# Design review of a minibinder against a Marinimicrobia beta barrel

The binder covers a surface made mostly of two loops, one carrying a tryptophan among acidic residues and the other a phenylalanine among small ones. They belong to the transferrin-binding protein B C-lobe/N-lobe beta barrel domain-containing protein of a Marinimicrobia bacterium. All structures here are computer models, and effects on binding are predicted from them rather than measured.

Target sequence, possibly one domain of the protein: MYQYSGYDSLGVQIIEGSFFFEYGDSSSISGAWDFNVIGSPENIGPQTGEGEYIGTVENNQLLINLNPEWADNNVHLDGAIDGNKITGDWVYSGFAGSMNHGTFSAEK

Starting binder, 89 residues: QKEKFPRKFALSVLRELAKNEEFKEFLKEAVVEDEGIEEKLEKVLGNKEYQEVKIGGYELKVRTKSILKMILYFKREGEFEEVVKEVLQ

The predicted pose of the binder on its target:
């Protein structure tokens, strides 16, 4: 299980939580996430509460969709795996593209 | 941020919504009339945050305001009449 910290574009922590991932076939991953909001950030999309994600891992690059049930309301994680750590970006995307972004780190 | 709309996705969403006859008629009217698009869309889709559509065997949620933006995008680009023709084929 990874411990997760999410940050806004100014480097202020806005999310603290955890996610669990299991490997599926080939490069697929999935699992549960449980993120708590810190403070009152705006326009961060559906990355608070509990959910189930889908994603892939290839060449130590992690790509996650936190909200696979939405077609146009998604937070994606794009990270690099280095040992016990994952670092990268989250992007909140809608129909017309990116609406907000920030960074994240995770460690197990 | 690019104003690039995947045409295939848009057609899939609009086709699913056009199974409702009122939405189908809204599309035909919106081809020829630019006034009151938002109000008419709300009347047809209701005051709901999202619509449910089935695309490629997946049950997905699409925000109602995204459907409005999709329609306005194609009207601005001059493609809406053609999009509606493809939806209603």
């Amino acid at each position: 299980m990874y411990q997760y910290s999410g940050y806004d574009s100014l480097g202020v922590q806005i999310i603290e939580g955890s996610f669990f991932f299991e490997y599926g076939d080939s490069s697929s991953i999935s699992g549960a996430w449980d993120f708590n909001v810190i403070g009152s950030p705006e326009n961060i999309g559906p990355q608070t509460g509990e959910g189930e994600y889908i994603g892939t891992v290839e060449n130590n690059q992690l790509l996650i969709n936190l909200n696979p049930e939405w077609a146009d309301n998604n937070v994606h994680l794009d990270g690099a795996i280095d040992g016990n750590k994952i670092t990268g970006d989250w992007v909140y995307s809608g129909f017309a593209g990116s609406m907000n972004h920030g960074t994240f780190s995770a460690e197990k | 941020q690019k104003e690039k709309f995947p045409r295939k996705f848009a057609l899939s969403v609009l086709r699913e919504l056009a199974k409702n006859e009122e939405f189908k008629e809204f599309l035909k009217e919106a081809v020829v009339e630019d006034e009151g698009i938002e109000e008419k869309l709300e009347k047809v889709l209701g005051n709901k945050e999202y619509q449910e559509v089935k695309i490629g065997g997946y049950e997905l949620k699409v925000r109602t305001k995204s459907i409005l933006k999709m329609i306005l995008y194609f009207k601005r680009e001059g493609e809406f009449e053609e999009v509606v023709k493809e939806v209603l084929q």

At the start, the binder's second strand lies along the target loop containing Glu69 to Asn73, which it meets through Leu60, Lys61 and Arg63. Binder Tyr50, on the first strand, rests against target Trp70. Target Phe95 touches the binder's first helix at Phe5 and Phe9, and its fourth helix at Ser66 and Met70. Every edit is to the binder, and each mutant is built on and compared with the best design so far.

1. Glu59 to Arg with Lys61 to Glu is predicted to impair binding severely. Both sit on the second strand, where Glu59 only grazes target Glu69. Lys61 lies against target Glu69 and Trp70, and its backbone hydrogen-bonds to those of Glu69 and Ala71. The mutant cannot be placed reliably, so repulsion between the new Glu61 and the acidic loop is only an inference. The starting design stays.

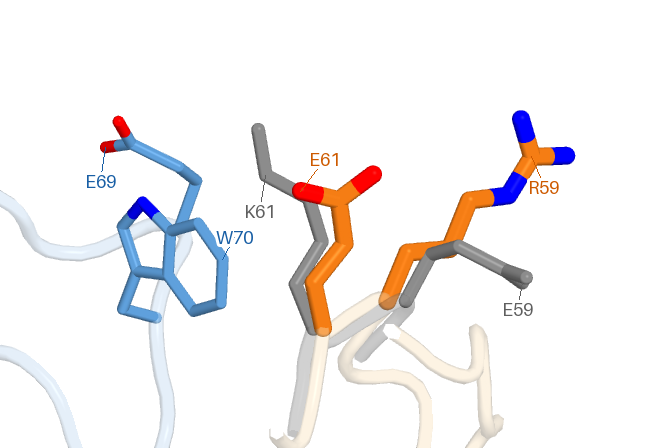
Lys61 to Glu and Glu59 to Arg are overlaid on the earlier pose, with old side chains gray, new ones orange and target Glu69 and Trp70 blue. Throughout, dashed lines are the polar contacts of just the one model drawn; only those that persist from model to model count as bonds in the text.

2. Leu60 to Ala and Lys61 to Ile together are predicted to impair binding greatly. Leu60 originally touches target Ala71, and the mutant's own contacts are uncertain. Alanine may leave a gap there, while isoleucine removes a positive charge beside target Glu69. Neither edit is kept.

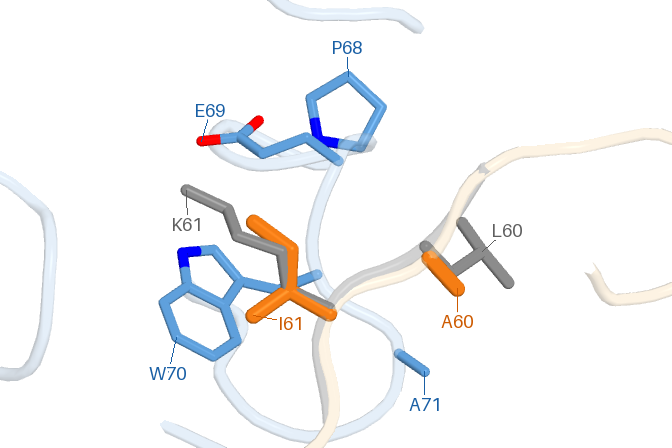
Leu60 to Ala and Lys61 to Ile are overlaid on the earlier pose beside target Pro68, Glu69, Trp70 and Ala71.

3. Pairing Glu59 to Lys with Ser66 to His is predicted to impair binding sharply. Ser66 hydrogen-bonds to target Asp72 and touches Phe95, whereas Glu59 is peripheral. No dependable arrangement emerges for the mutant, but a histidine ring may be too large for the place where serine's hydroxyl meets the carboxylate.

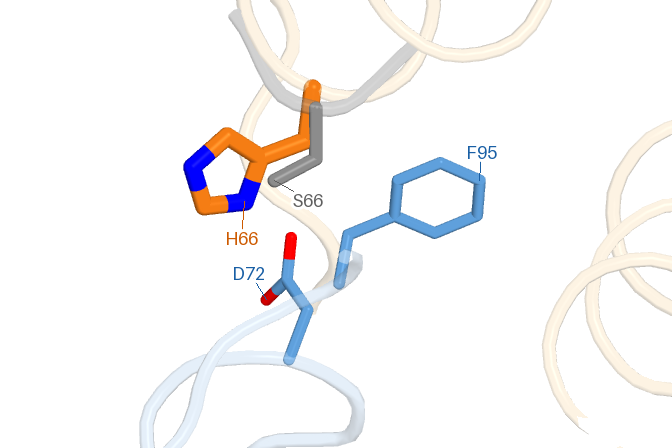
Ser66 to His is shown with target Asp72 and Phe95.

4. The mutant carrying Phe5 to Thr and Arg63 to Asn is predicted to impair binding. Phe5 touches target Phe95. Arg63 forms a salt bridge and hydrogen bonds with target Asp72, hydrogen-bonds to Tyr92, and lies against Trp70 and Asn73. Asparagine lacks both its reach and its charge, a plausible cause, although the mutant's placement is unresolved and the lost aromatic ring may also matter.

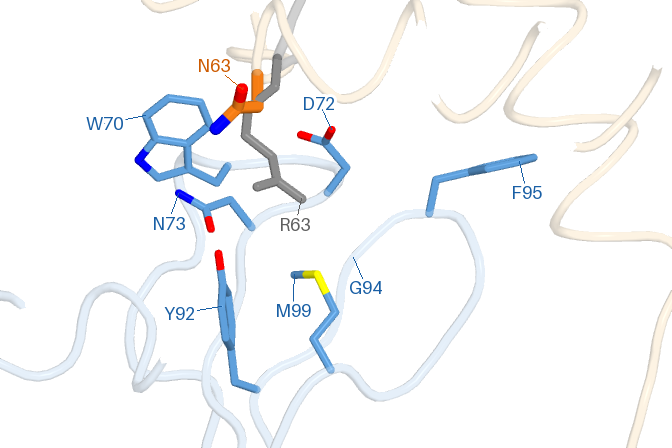
Arg63 to Asn is shown among target residues including Trp70, Asp72 and Tyr92.

5. Lys61 to Phe, made alongside Arg63 to Lys, is predicted to impair binding. Phe61 preserves the backbone hydrogen bonds and still touches target Glu69 and Trp70. Lys63 hydrogen-bonds to target Asn73 and Tyr92, but loses the Trp70 contact, the Asp72 salt bridge and the bond to Asp72's backbone. This suggests that arginine's flat guanidinium group offers more than charge alone, though Phe61 may share the cost.

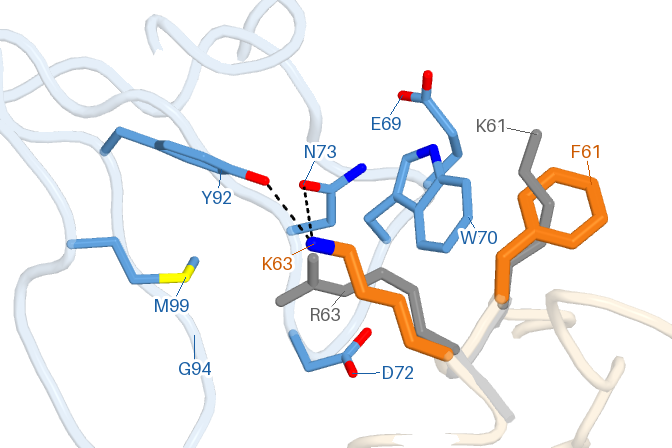
Arg63 to Lys and Lys61 to Phe appear with target residues including Glu69, Trp70, Asp72, Asn73 and Tyr92.

6. With Glu59 to Met and Val62 to Leu, predicted binding is essentially unchanged. Met59 remains at the fringe of target Glu69. Val62 only skims the target, while the longer leucine reaches from the second strand to target Asp72 and Phe95, and binder Ser66 also settles against Asp72. The added contacts bring no evident benefit, so the starting design remains the best design so far.

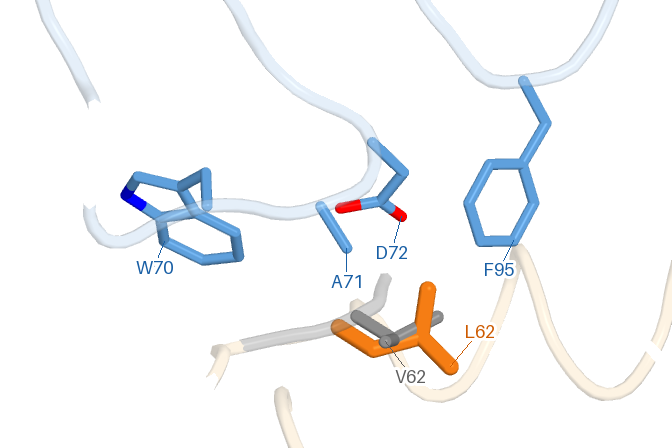
Val62 to Leu is shown with target Trp70, Ala71, Asp72 and Phe95.

7. Gln1 to Asp plus Lys61 to Pro is predicted to impair binding heavily. Gln1, at the binder's tip, has no lasting contact with the target. Proline lacks an amide hydrogen and restricts the backbone, so it probably disrupts the pairing of position 61 with target Glu69 and Ala71. The modelled complex is too uncertain to confirm this.

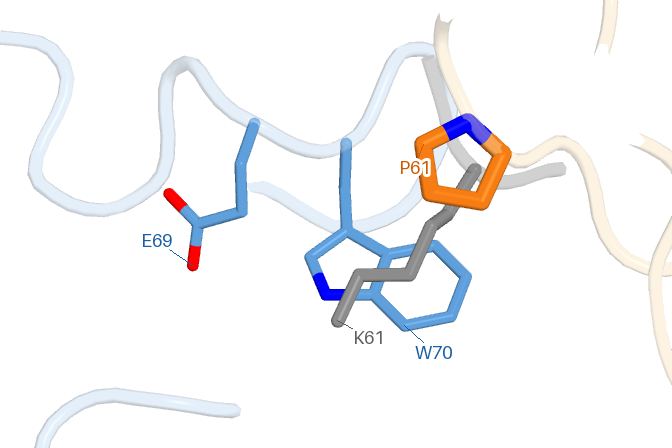
Lys61 to Pro is shown beside target Glu69 and Trp70.

8. Combining Lys61 to Glu with Arg63 to Trp is predicted to impair binding. The second strand loses the positive charges that face target Glu69 and Asp72, and gains a negative one. Tryptophan offers a broad surface but cannot replace a salt bridge. This reasoning rests on the old contacts, since the mutant finds no clear position on the target.

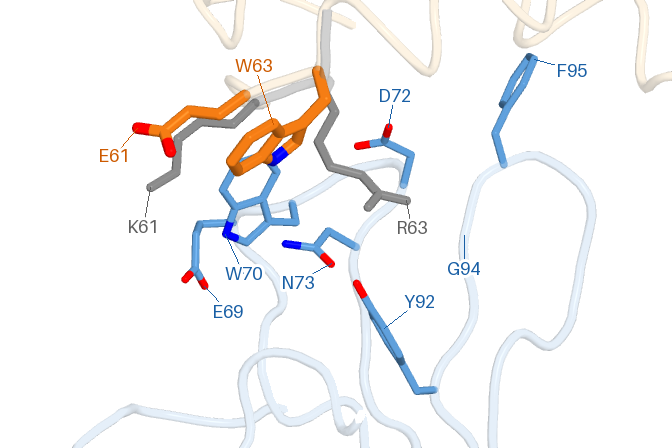
Arg63 to Trp and Lys61 to Glu are overlaid on the earlier pose, with target residues including Glu69, Trp70 and Asp72.

9. Lys2 to Arg with Pro6 to Met is predicted to improve binding. Pro6 has no persistent target contact, but Met6 reaches Phe95, while binder Phe5 and Ser66 lose their contacts with that ring. Position 2 shifts from brushing target Ala96 to brushing Gly97. Methionine's flexible, nonpolar chain may cover the ring better, and removing proline may ease the first helix, but neither edit is tested alone. Both are carried forward.

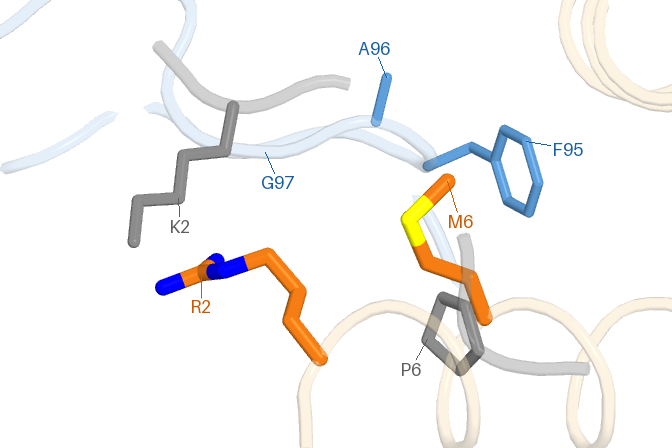
Lys2 to Arg and Pro6 to Met appear with target Phe95, Ala96 and Gly97, with the old binder overlaid on the new pose.

10. On this new background, Lys61 to Gln with Arg63 to Lys is predicted to impair binding severely. The edits look conservative, yet the mutant has no trustworthy placement. Glutamine removes the charge near target Glu69, and lysine may again fail to reproduce arginine's hold on target Trp70 and Asp72.

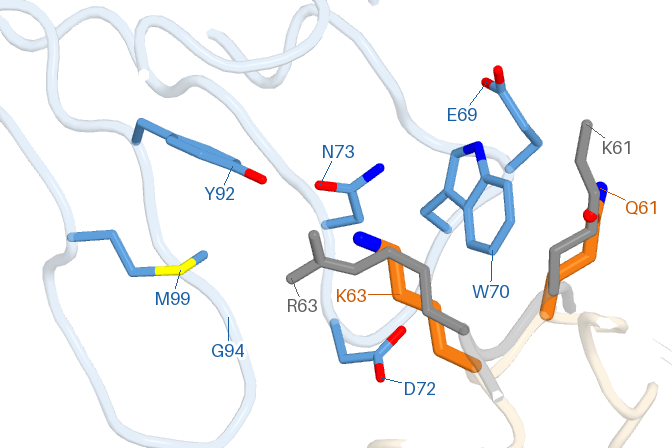
Arg63 to Lys and Lys61 to Gln appear with target residues including Glu69, Trp70, Asp72 and Tyr92.

11. Glu25 to Lys together with Arg63 to Asp is predicted to impair binding. Position 25, on the second helix, makes no steady target contact in either form. Asp63 retains only its backbone hydrogen bond to target Asp72, giving up the salt bridge and the contacts with Trp70, Asn73 and Tyr92. Binder Phe9 gains a contact with Asp72, but that seems too little to offset a short, acidic side chain near another acid.

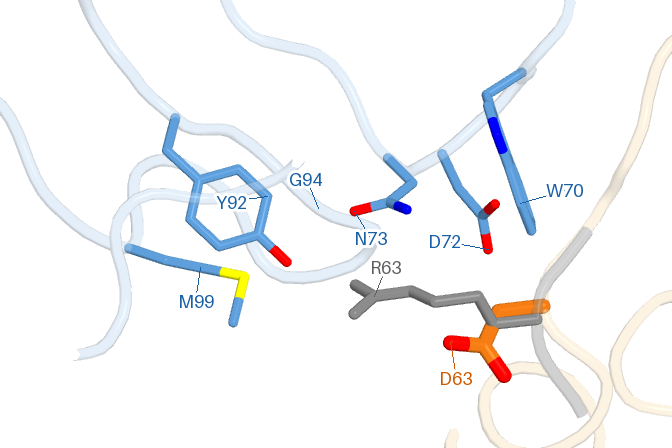
Arg63 to Asp is shown among target residues including Trp70, Asp72, Asn73 and Tyr92.

12. Changing Met6 to Phe and Tyr50 to Leu is predicted to impair binding greatly. Each edit alters the partner of a target aromatic, Phe95 for Met6 and Trp70 for Tyr50. A rigid ring may fit less easily than methionine, and leucine may cover tryptophan less well than tyrosine. The new contacts are unresolved, and either edit could be responsible.

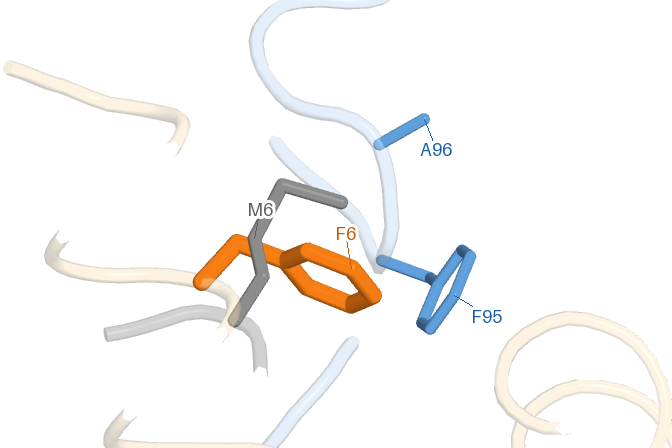
Met6 to Phe is shown beside target Phe95 and Ala96.

13. Lys61 to Glu, this time with Arg63 to Lys, is predicted to impair binding sharply. No convincing complex results. An acid beside target Glu69 may compound the loss of arginine's contacts around Asp72, consistent with the other mutants that alter both positions.

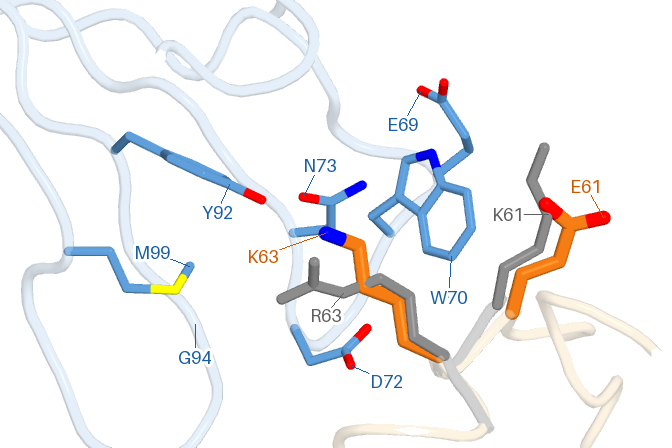
Arg63 to Lys and Lys61 to Glu are overlaid on the earlier pose, with target residues including Glu69, Trp70 and Asp72.

14. Ala10 to Leu combined with Lys61 to Ile is predicted to impair binding by a wide margin. Ala10, on the first helix, lightly touches target Phe95, so leucine might crowd the ring. Isoleucine, as in mutant 2, replaces a long, charged chain beside target Glu69 and Trp70. Both explanations are tentative because the binder's position is unclear. Mutant 9 remains the best design so far.

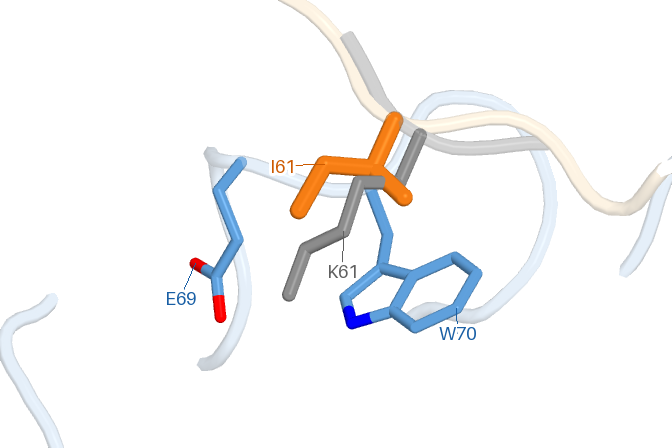
Lys61 to Ile is shown beside target Glu69 and Trp70.

15. Leu60 to Lys and Ser66 to Thr together are predicted to improve binding. Lys60 keeps the contact with target Ala71 and adds a hydrogen bond to the backbone of Pro68. Thr66 keeps the hydrogen bond to target Asp72 and now fits against both Asp72 and Phe95, while binder Met6 gains contact with target Ala96. Each edit appears to preserve an old role and extend it, lysine through its amino group and threonine through its methyl. Both are kept, with their separate shares unknown.

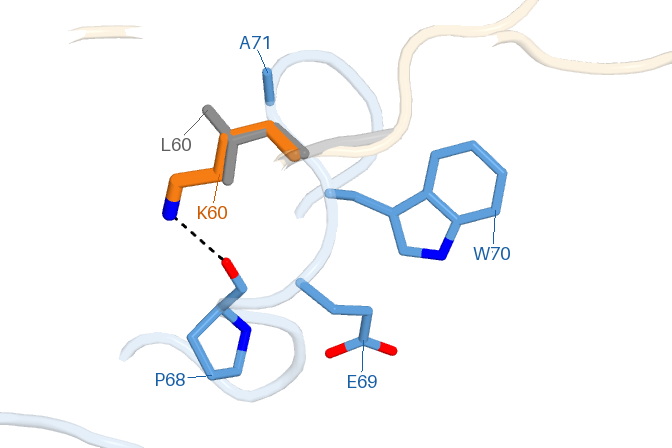
Leu60 to Lys is shown with target Pro68, Glu69, Trp70 and Ala71.

16. Adding Lys69 to Leu and Val87 to Ala is predicted to improve binding. Binder position 69, on the fourth helix, only grazes target Phe95 before and after, and position 87, on the fifth, has no stable target contact in either form. Leucine may suit the helix or the nonpolar surroundings of the ring, but the contacts do not explain the gain. Both edits are retained.

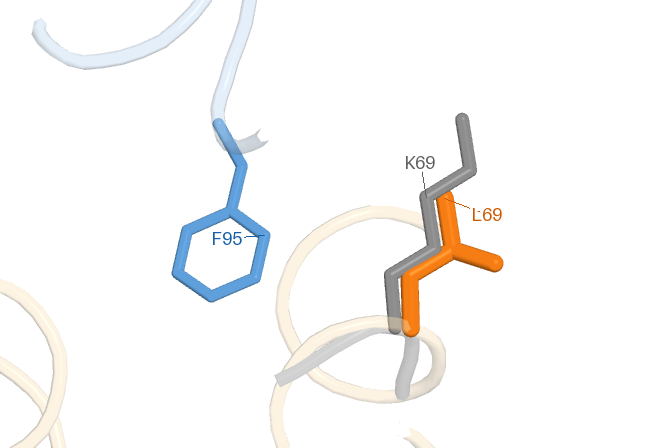
Lys69 to Leu is shown near target Phe95.

Mutant 16 is the best design overall. It carries Lys2 to Arg, Pro6 to Met, Leu60 to Lys, Ser66 to Thr, Lys69 to Leu and Val87 to Ala. Together these are predicted to improve binding greatly over the start, and the interface is modelled with confidence.

Final binder: QREKFMRKFALSVLRELAKNEEFKEFLKEAVVEDEGIEEKLEKVLGNKEYQEVKIGGYEKKVRTKTILLMILYFKREGEFEEVVKEALQ

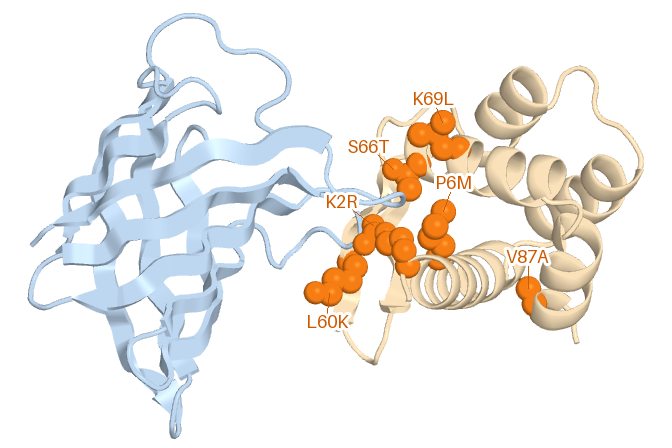
The final complex shows the target in pale blue and the binder in pale orange, with side chains that differ from the start as orange spheres.

Against the target's acidic loop, the predictions favor a binder strand with long, positively charged side chains. Arg63 engages target Trp70, Asp72, Asn73 and Tyr92, Lys61 pairs its backbone with Glu69 and Ala71, and Lys60 reaches the backbone of Pro68. Alongside them, binder Tyr50 covers target Trp70, and a small hydroxyl-bearing residue at position 66, threonine in the best design, hydrogen-bonds to Asp72.

Around target Phe95, they favor nonpolar cover from binder Met6, Phe9 and Met70. In the final model, binder Arg2 also hydrogen-bonds to the backbone of target Gly94 and Phe95 and lies against Ala96 and Gly97.

The predictions argue against replacing binder Lys61 or Arg63, even with similar residues, since every mutant that does so fares worse. They also suggest avoiding bulk at position 66 and treating larger residues at 6 and 10, or the loss of Tyr50, with caution. All edits come in pairs, so these preferences for single positions remain inferences.